# Antibody variants against a PIN family toxin

The target is the PIN family toxin of a Prevotellaceae toxin-antitoxin system: MKLFLDTNVLIDFILERPQFYNAAAMIVSYAFEKKVSICVSSLSLVTANFICIERCSMPIDVFRRKIDFLRNFMEVCSVDSSDIYHSYDLEWKDFEDGVQYYSAIRSGADYLVTRNAKDFEKSDIEVVSTDEACALL

The starting binder is an antibody Fv: VH: QVQLVQSGAEVKKPGSSVKVSCKASGYVFTDYQISWVRQAPGQGLEWIGGIIPMLDIPNYNAKFQGRVTITVDKSTTTAYMELSSLRSEDTAVYFCARLLYKKNKYGMDVWGQGTTVTVSS VL: DIQMTQSPSSLSASVGDRVTITCKASQSIDNNLAWYQQKPGKAPKFLIYAAGSRGSGVPDRFSGSGSGTDFTLTISSLQPEDFATYFCQQSLYDPWTFGQGTKLEIK

Backbone model:
Amino acid sequence: MKLFLDTNVLIDFILERPQFYNAAAMIVSYAFEKKVSICVSSLSLVTANFICIERCSMPIDVFRRKIDFLRNFMEVCSVDSSDIYHSYDLEWKDFEDGVQYYSAIRSGADYLVTRNAKDFEKSDIEVVSTDEACALL
Amino acid sequence: QVQLVQSGAEVKKPGSSVKVSCKASGYVFTDYQISWVRQAPGQGLEWIGGIIPMLDIPNYNAKFQGRVTITVDKSTTTAYMELSSLRSEDTAVYFCARLLYKKNKYGMDVWGQGTTVTVSS
Amino acid sequence: DIQMTQSPSSLSASVGDRVTITCKASQSIDNNLAWYQQKPGKAPKFLIYAAGSRGSGVPDRFSGSGSGTDFTLTISSLQPEDFATYFCQQSLYDPWTFGQGTKLEIK
Repeated sequence: MKLFLDTNVLIDFILERPQFYNAAAMIVSYAFEKKVSICVSSLSLVTANFICIERCSMPIDVFRRKIDFLRNFMEVCSVDSSDIYHSYDLEWKDFEDGVQYYSAIRSGADYLVTRNAKDFEKSDIEVVSTDEACALL
Repeated sequence: QVQLVQSGAEVKKPGSSVKVSCKASGYVFTDYQISWVRQAPGQGLEWIGGIIPMLDIPNYNAKFQGRVTITVDKSTTTAYMELSSLRSEDTAVYFCARLLYKKNKYGMDVWGQGTTVTVSS
Repeated sequence: DIQMTQSPSSLSASVGDRVTITCKASQSIDNNLAWYQQKPGKAPKFLIYAAGSRGSGVPDRFSGSGSGTDFTLTISSLQPEDFATYFCQQSLYDPWTFGQGTKLEIK
């Protein structure tokens, strides 16, 4: 089973956000134990760097250690120009959600994991919350 | 230098519990799994379980589920393994080990010196 | 549980010999195999992970090979400090399991 984590789920894990961290940490633990495969987009890593360090003032060395841990077993999926163009054709409120959606499909993931599954209407990939993803483990 | 130092030998009666400590130094404690492995006299190695201190989530060999508790104290960079309802077959040397991982491949690259636990009536 | 079977269970060899120890998994573990060396009364010492990748500070005379179910550890020119027991270990399936060991003795 392969789970694509959206940008917010990745940030929730890195920042240890109280409402969201426990489910994200369980997913990461199962990935470390090779019970599940996880991936994020390359865009998510760029966004996480900006949000965690510049917006949230996380020390750079703390951020780098968390990424160094994750990169041992977390796949980084590319964002292709096709993901961008397909996202422009969607009528979704959040453009980045479209990019995540198409990146997740192209990665071959079984599930797209996000805080708000309801923001992803009719999709070619199953969309689940972090809590729903934990129930699948 | 990376080092794991374990607590001293223990002699226990059947039915009691033992708690072994493993003090880590020389690396970032939260970034690496600590595994627990035992070796009965003249026998091979048996994996008990492990914990990733960053996640504070243990994983147990099902053989020991219900009798073992693995914990960490991040402030003292110490891992603990507690084994309850001891039996004579639990007599062994208990090792902690740090897990090296690279590109989803694992090996226990640093080992503690071992803690002898003897269970006798 | 994945059974790891080592062969031989023991062997005698002389300094300078080339020694090969085998490890067989009961099902495919791809290359998720490590090798350890253990001397009496001591903790195991890390040698190899990913079937063929040497750990830091491990001498070049130690090499590993294999994938799937069949693996080998080779010592190209045996040194006096290499007389020990050797264990393989798989890390793909829970629980992680070790081979029963191969004792290498001086002739």

Binder residues carry HC (heavy chain) or LC (light chain), and unprefixed residues are the target's. Numbering is sequential along each chain. All structures and outcomes are computed, and none is confirmed by experiment.

The site is mostly helical, with a hydrophobic surface formed by F13, V28, F32 and F69. The charged E33, K34, K35 and R65 lie around it.

## Trial 1: HC I52T and HC Y106E

HC I52, in CDR-H2, rests on F32 and F69. HC Y106, in CDR-H3, touches F32 and K34 and hydrogen-bonds to the F32 backbone. These mutations yield a far looser predicted binder than the start. No reliable pose emerges, perhaps because both remove hydrophobic cover from F32.

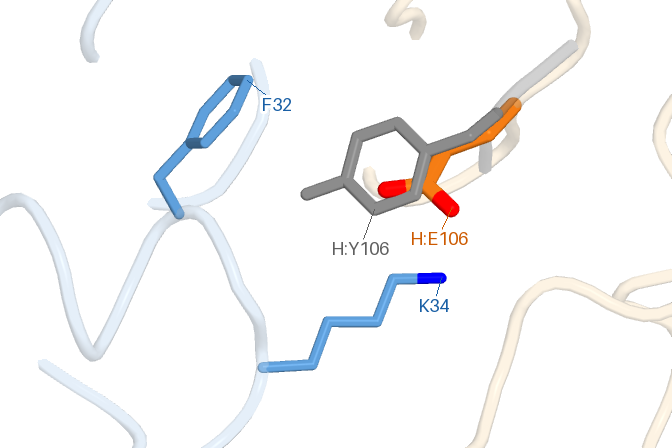
HC Y106E beside F32 and K34, with the old side chain gray, the new one orange and target residues blue. Throughout, dashed lines are the polar contacts of just the one model drawn; the discussion ignores those that don't recur across predictions.

## Trial 2: HC D31N and HC Y101H

HC D31, in CDR-H1, forms a salt bridge with R65, while HC Y101, in CDR-H3, meets F32, F69 and N72. The variant is predicted to associate far more readily and becomes the running best. The neutral asparagine hydrogen-bonds to the R65 backbone, and the smaller histidine trades F69 for F73. Either change could improve the fit.

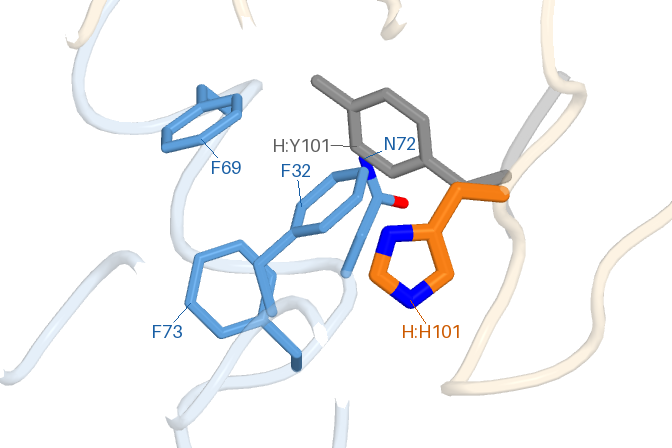
HC Y101H with F32, F69, N72 and F73.

## Trial 3: HC I57Y and HC N104M

HC I57, in CDR-H2, lies against A25 and S29. HC N104, in CDR-H3, touches F73 and bonds through its backbone to K34 and N72. Predicted affinity is far lower than the running best's. Tyrosine loses A25 and methionine loses the N72 bond, suggesting that the larger side chains unseat their loops.

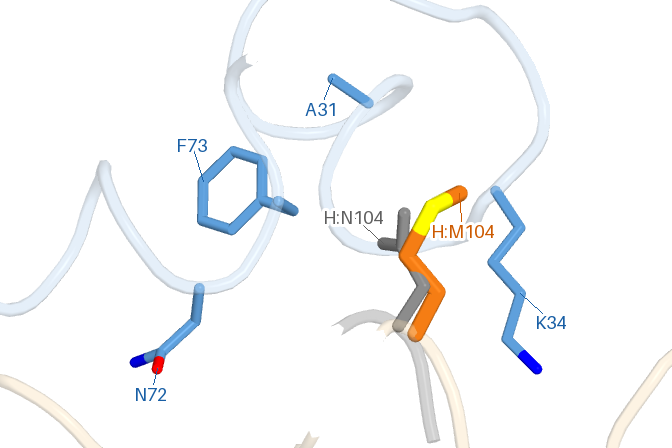
HC N104M with A31, K34, N72 and F73.

## Trial 4: HC Y106H and LC L92F

HC Y106 engages K34 and the F32 backbone, while LC L92, in CDR-L3, grazes K34. The mutations yield a binder predicted to be about equivalent, so the running best stays. Histidine preserves both contacts and adds E33, and phenylalanine finds no stable partner, which may explain why little changes.

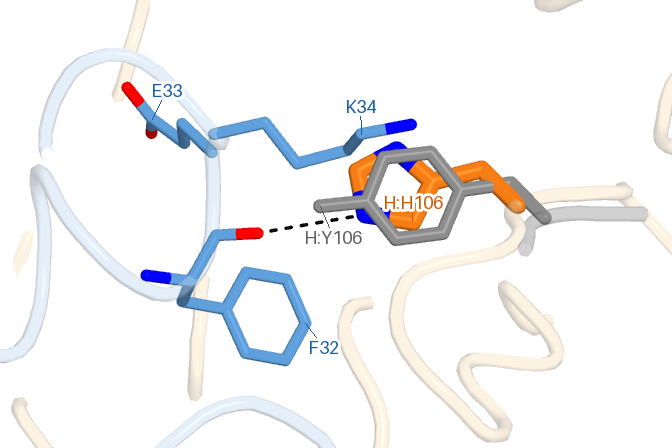
HC Y106H with F32, E33 and K34.

## Trial 5: HC L55F and LC S91I

HC L55, in CDR-H2, nestles among F13, V28, S29 and F69. LC S91, in CDR-L3, only brushes K34. The variant is expected to associate far less readily. Phenylalanine keeps leucine's partners, but HC I57 loses S29, and LC I91 makes no lasting contact. Crowding is possible, though the contacts hardly explain so large a drop.

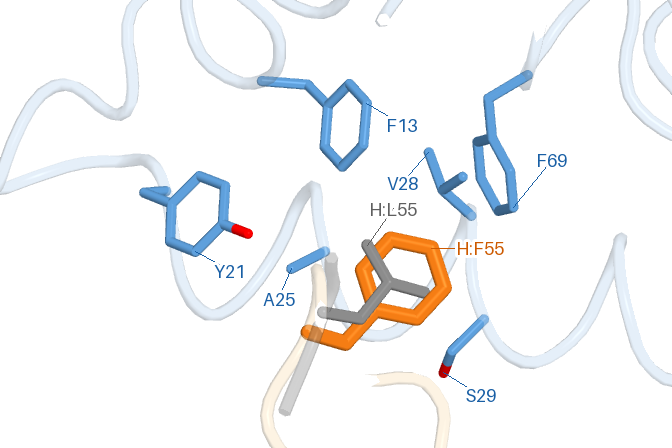
HC L55F with F13, Y21, A25, V28, S29 and F69.

## Trial 6: HC H101N and HC Y106D

HC H101 touches F32, N72 and F73, and HC Y106 lies along K34. Computed affinity is lower. Asparagine bonds to the F32 backbone and aspartate forms a salt bridge with K34, but these polar gains apparently cannot replace the packing of two rings.

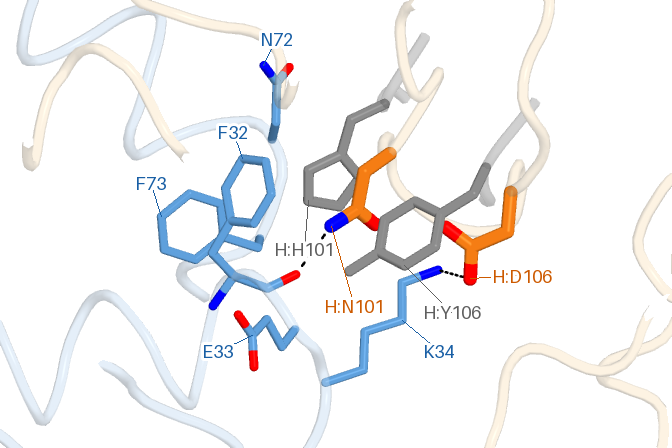
HC H101N and HC Y106D with F32, E33, K34, N72 and F73.

## Trial 7: HC L55I and HC H101Y

HC L55 occupies the patch around F13, and HC H101 sits by F32, N72 and F73. The pair yields a far looser binder in the prediction. Isoleucine adds A25, tyrosine swaps F73 for F69 and bonds to N72, and HC I57 again loses S29. Branching near the backbone may suit HC 55 poorly, but its effect is not isolated.

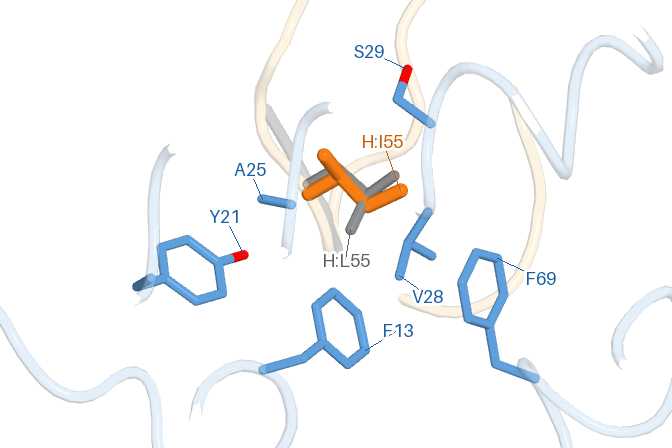
HC L55I with F13, Y21, A25, V28, S29 and F69.

## Trial 8: HC V28I and HC N31I

In CDR-H1, HC V28 leans on R65 and HC N31 bonds to that residue's backbone. The modelled variant associates far less readily and has no dependable placement. Isoleucine's side chain cannot hydrogen-bond, so an anchor may be lost.

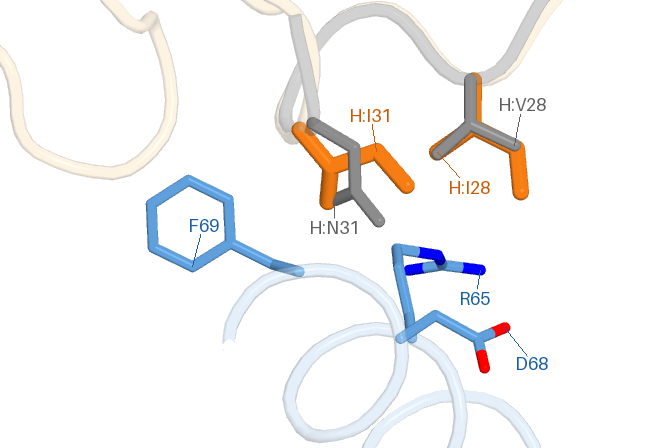
HC V28I and HC N31I with R65, D68 and F69.

## Trial 9: HC M54F and HC H101Y

HC M54, in CDR-H2, contacts K66 and F69, while HC H101 contacts F32, N72 and F73. Predicted affinity is far lower. The pose is uncertain, so contacts offer no explanation, but a rigid ring may not fit where flexible methionine does.

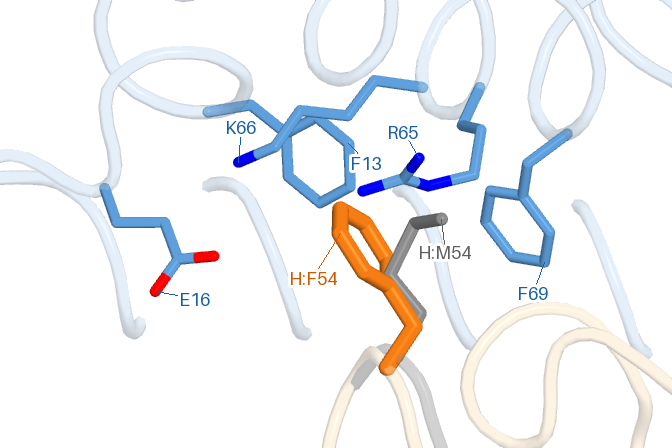
HC M54F with F13, E16, R65, K66 and F69.

## Trial 10: HC H101Y and HC Y106R

HC H101 rests against F32, N72 and F73, and HC Y106 holds K34 and the F32 backbone. The mutations yield a tighter predicted binder, the new running best.

HC Y101 now covers F32, K34 and F73 and hydrogen-bonds to N72 and the F32 backbone. Arginine retains both contacts at HC 106 despite sharing K34's charge, and LC L92 settles against K34. Tyrosine at HC 101 also appears in much poorer variants, so its value probably depends on its neighbours.

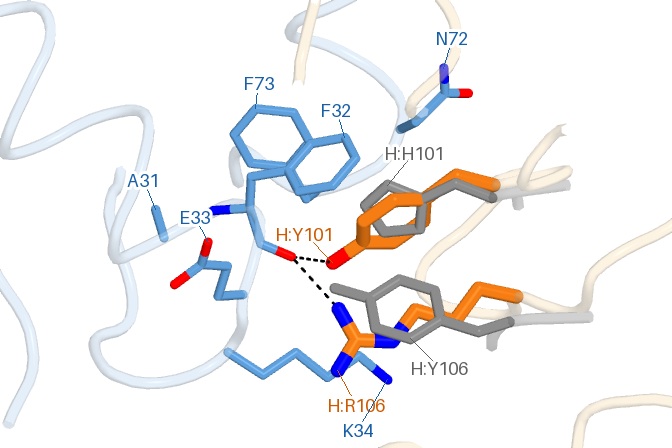
HC H101Y and HC Y106R with A31, F32, E33, K34, N72 and F73.

## Trial 11: HC Q33K and HC M108L

HC Q33, in CDR-H1, touches F32, whereas HC M108, in CDR-H3, has no consistent target contact. The variant is predicted to associate more readily and is carried forward. Lysine keeps the F32 packing and adds a salt bridge with E33. That is a plausible cause, although leucine, still without a target partner, could help indirectly.

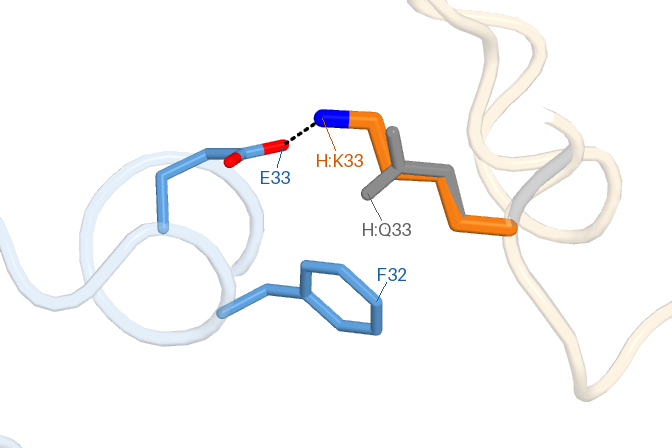
HC Q33K with F32 and E33.

## Trial 12: HC Y101T and LC L92N

HC Y101 spans F32, K34, N72 and F73, and LC L92 presses on K34. Modelled affinity is lower. Threonine scarcely reaches F32 and N72, and asparagine lets go of K34. The lost packing seems to outweigh a new salt bridge between HC R106 and E33.

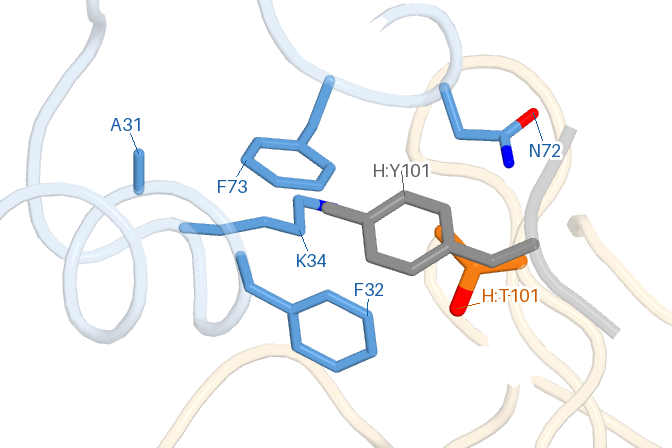
HC Y101T with A31, F32, K34, N72 and F73.

## Trial 13: HC N31F and HC L55N

HC N31 bonds to the R65 backbone and now touches F69, while HC L55 fills the F13 patch. These mutations yield a far looser computed binder, with no trustworthy pose. Removing a hydrogen bond and placing an amide on a hydrophobic surface could both contribute.

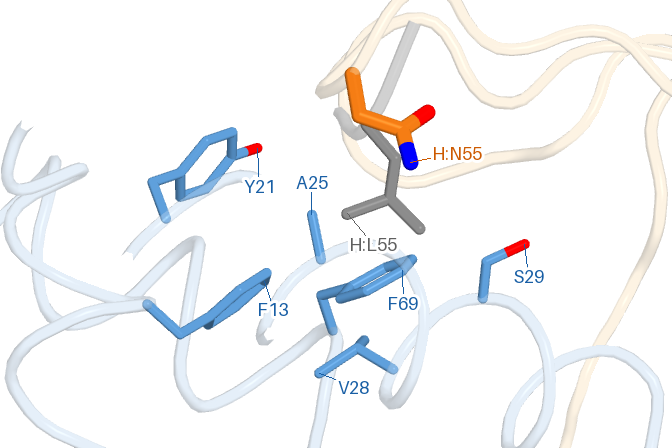
HC L55N, overlaid on the earlier design's pose, with F13, Y21, A25, V28, S29 and F69.

## Trial 14: HC N31F and HC R106H

HC N31 and HC R106 bond to the backbones of R65 and F32, respectively. The variant is expected to associate far less readily and cannot be placed with confidence. As in trials 8 and 13, HC 31 turns hydrophobic, which suggests that it needs a polar group.

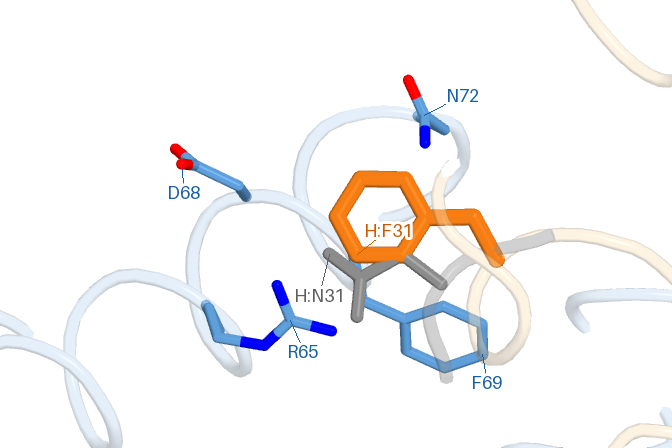
HC N31F with R65, D68, F69 and N72.

## Trial 15: HC L99V and HC N104G

In CDR-H3, HC L99 touches F32, and the HC N104 backbone bonds to K34 and N72. Predicted affinity is lower. Valine falls short of F32 and glycine keeps only the K34 bond. HC Y101 and HC R106 each lose a hydrogen bond too, possibly because the loop slackens.

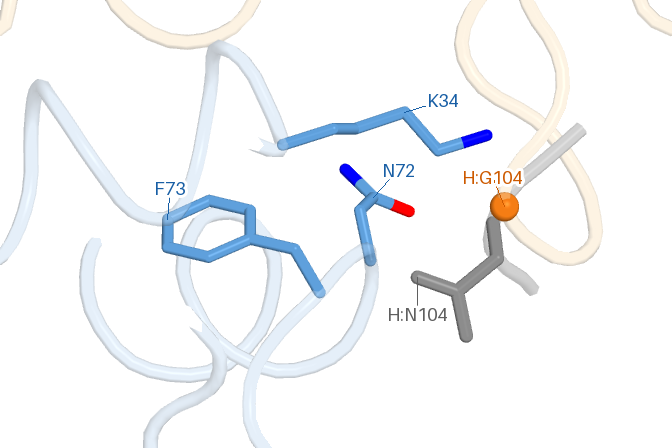
HC N104G with K34, N72 and F73.

## Trial 16: HC K102E and HC R106H

HC K102, in CDR-H3, skims N72, while HC R106 engages K34 and the F32 backbone. The pair yields a looser predicted binder. Glutamate stays peripheral, histidine keeps only K34, and HC N104 loses both backbone bonds. Histidine is tolerated in trial 4, so the charge reversal or the different neighbours may be shifting the loop.

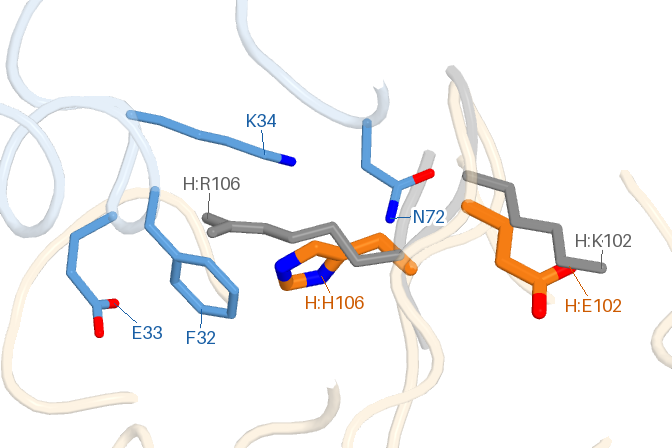
HC K102E and HC R106H with F32, E33, K34 and N72.

## What the target wants

The overall best comes from trial 11 and is predicted to bind far better than the start, with a confidently modelled interface. It carries HC D31N, HC Q33K, HC Y106R and HC M108L, with HC 101 back at tyrosine.

Its sequence is: VH: QVQLVQSGAEVKKPGSSVKVSCKASGYVFTNYKISWVRQAPGQGLEWIGGIIPMLDIPNYNAKFQGRVTITVDKSTTTAYMELSSLRSEDTAVYFCARLLYKKNKRGLDVWGQGTTVTVSS VL: DIQMTQSPSSLSASVGDRVTITCKASQSIDNNLAWYQQKPGKAPKFLIYAAGSRGSGVPDRFSGSGSGTDFTLTISSLQPEDFATYFCQQSLYDPWTFGQGTKLEIK

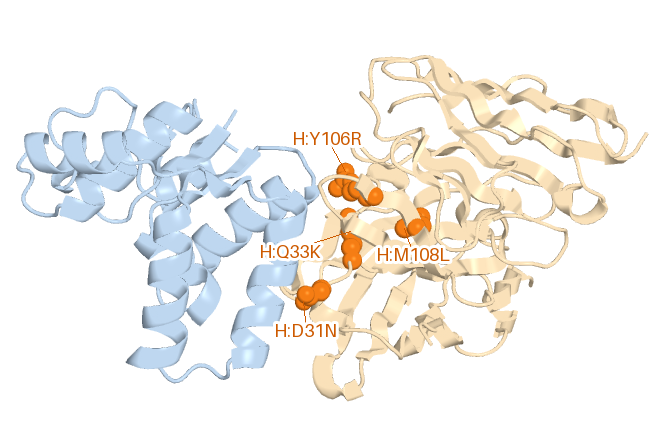
The final complex, with the target pale blue, the binder pale orange and side chains that differ from the start as orange spheres.

Every trial pairs two mutations, so preferences at single positions remain inferences. The predictions favor aliphatic or flexible hydrophobic side chains over F13, F32 and F69, supplied by HC I52, HC M54, HC L55 and HC L99, with HC I57 alongside. They also favor a ring at HC 101 against F32 and F73.

Around that core, they favor asparagine at HC 31 for the R65 backbone, lysine at HC 33 for E33, and HC N104 with its backbone bonded to K34 and N72. HC 106 does best with a side chain that lies along K34 and bonds to the F32 backbone, as arginine does beside HC Y101.

The predictions disfavor new aromatic bulk or small polar residues in the CDR-H2 patch, hydrophobic residues at HC 31, acids at HC 106, and shortened CDR-H3 side chains that give up packing.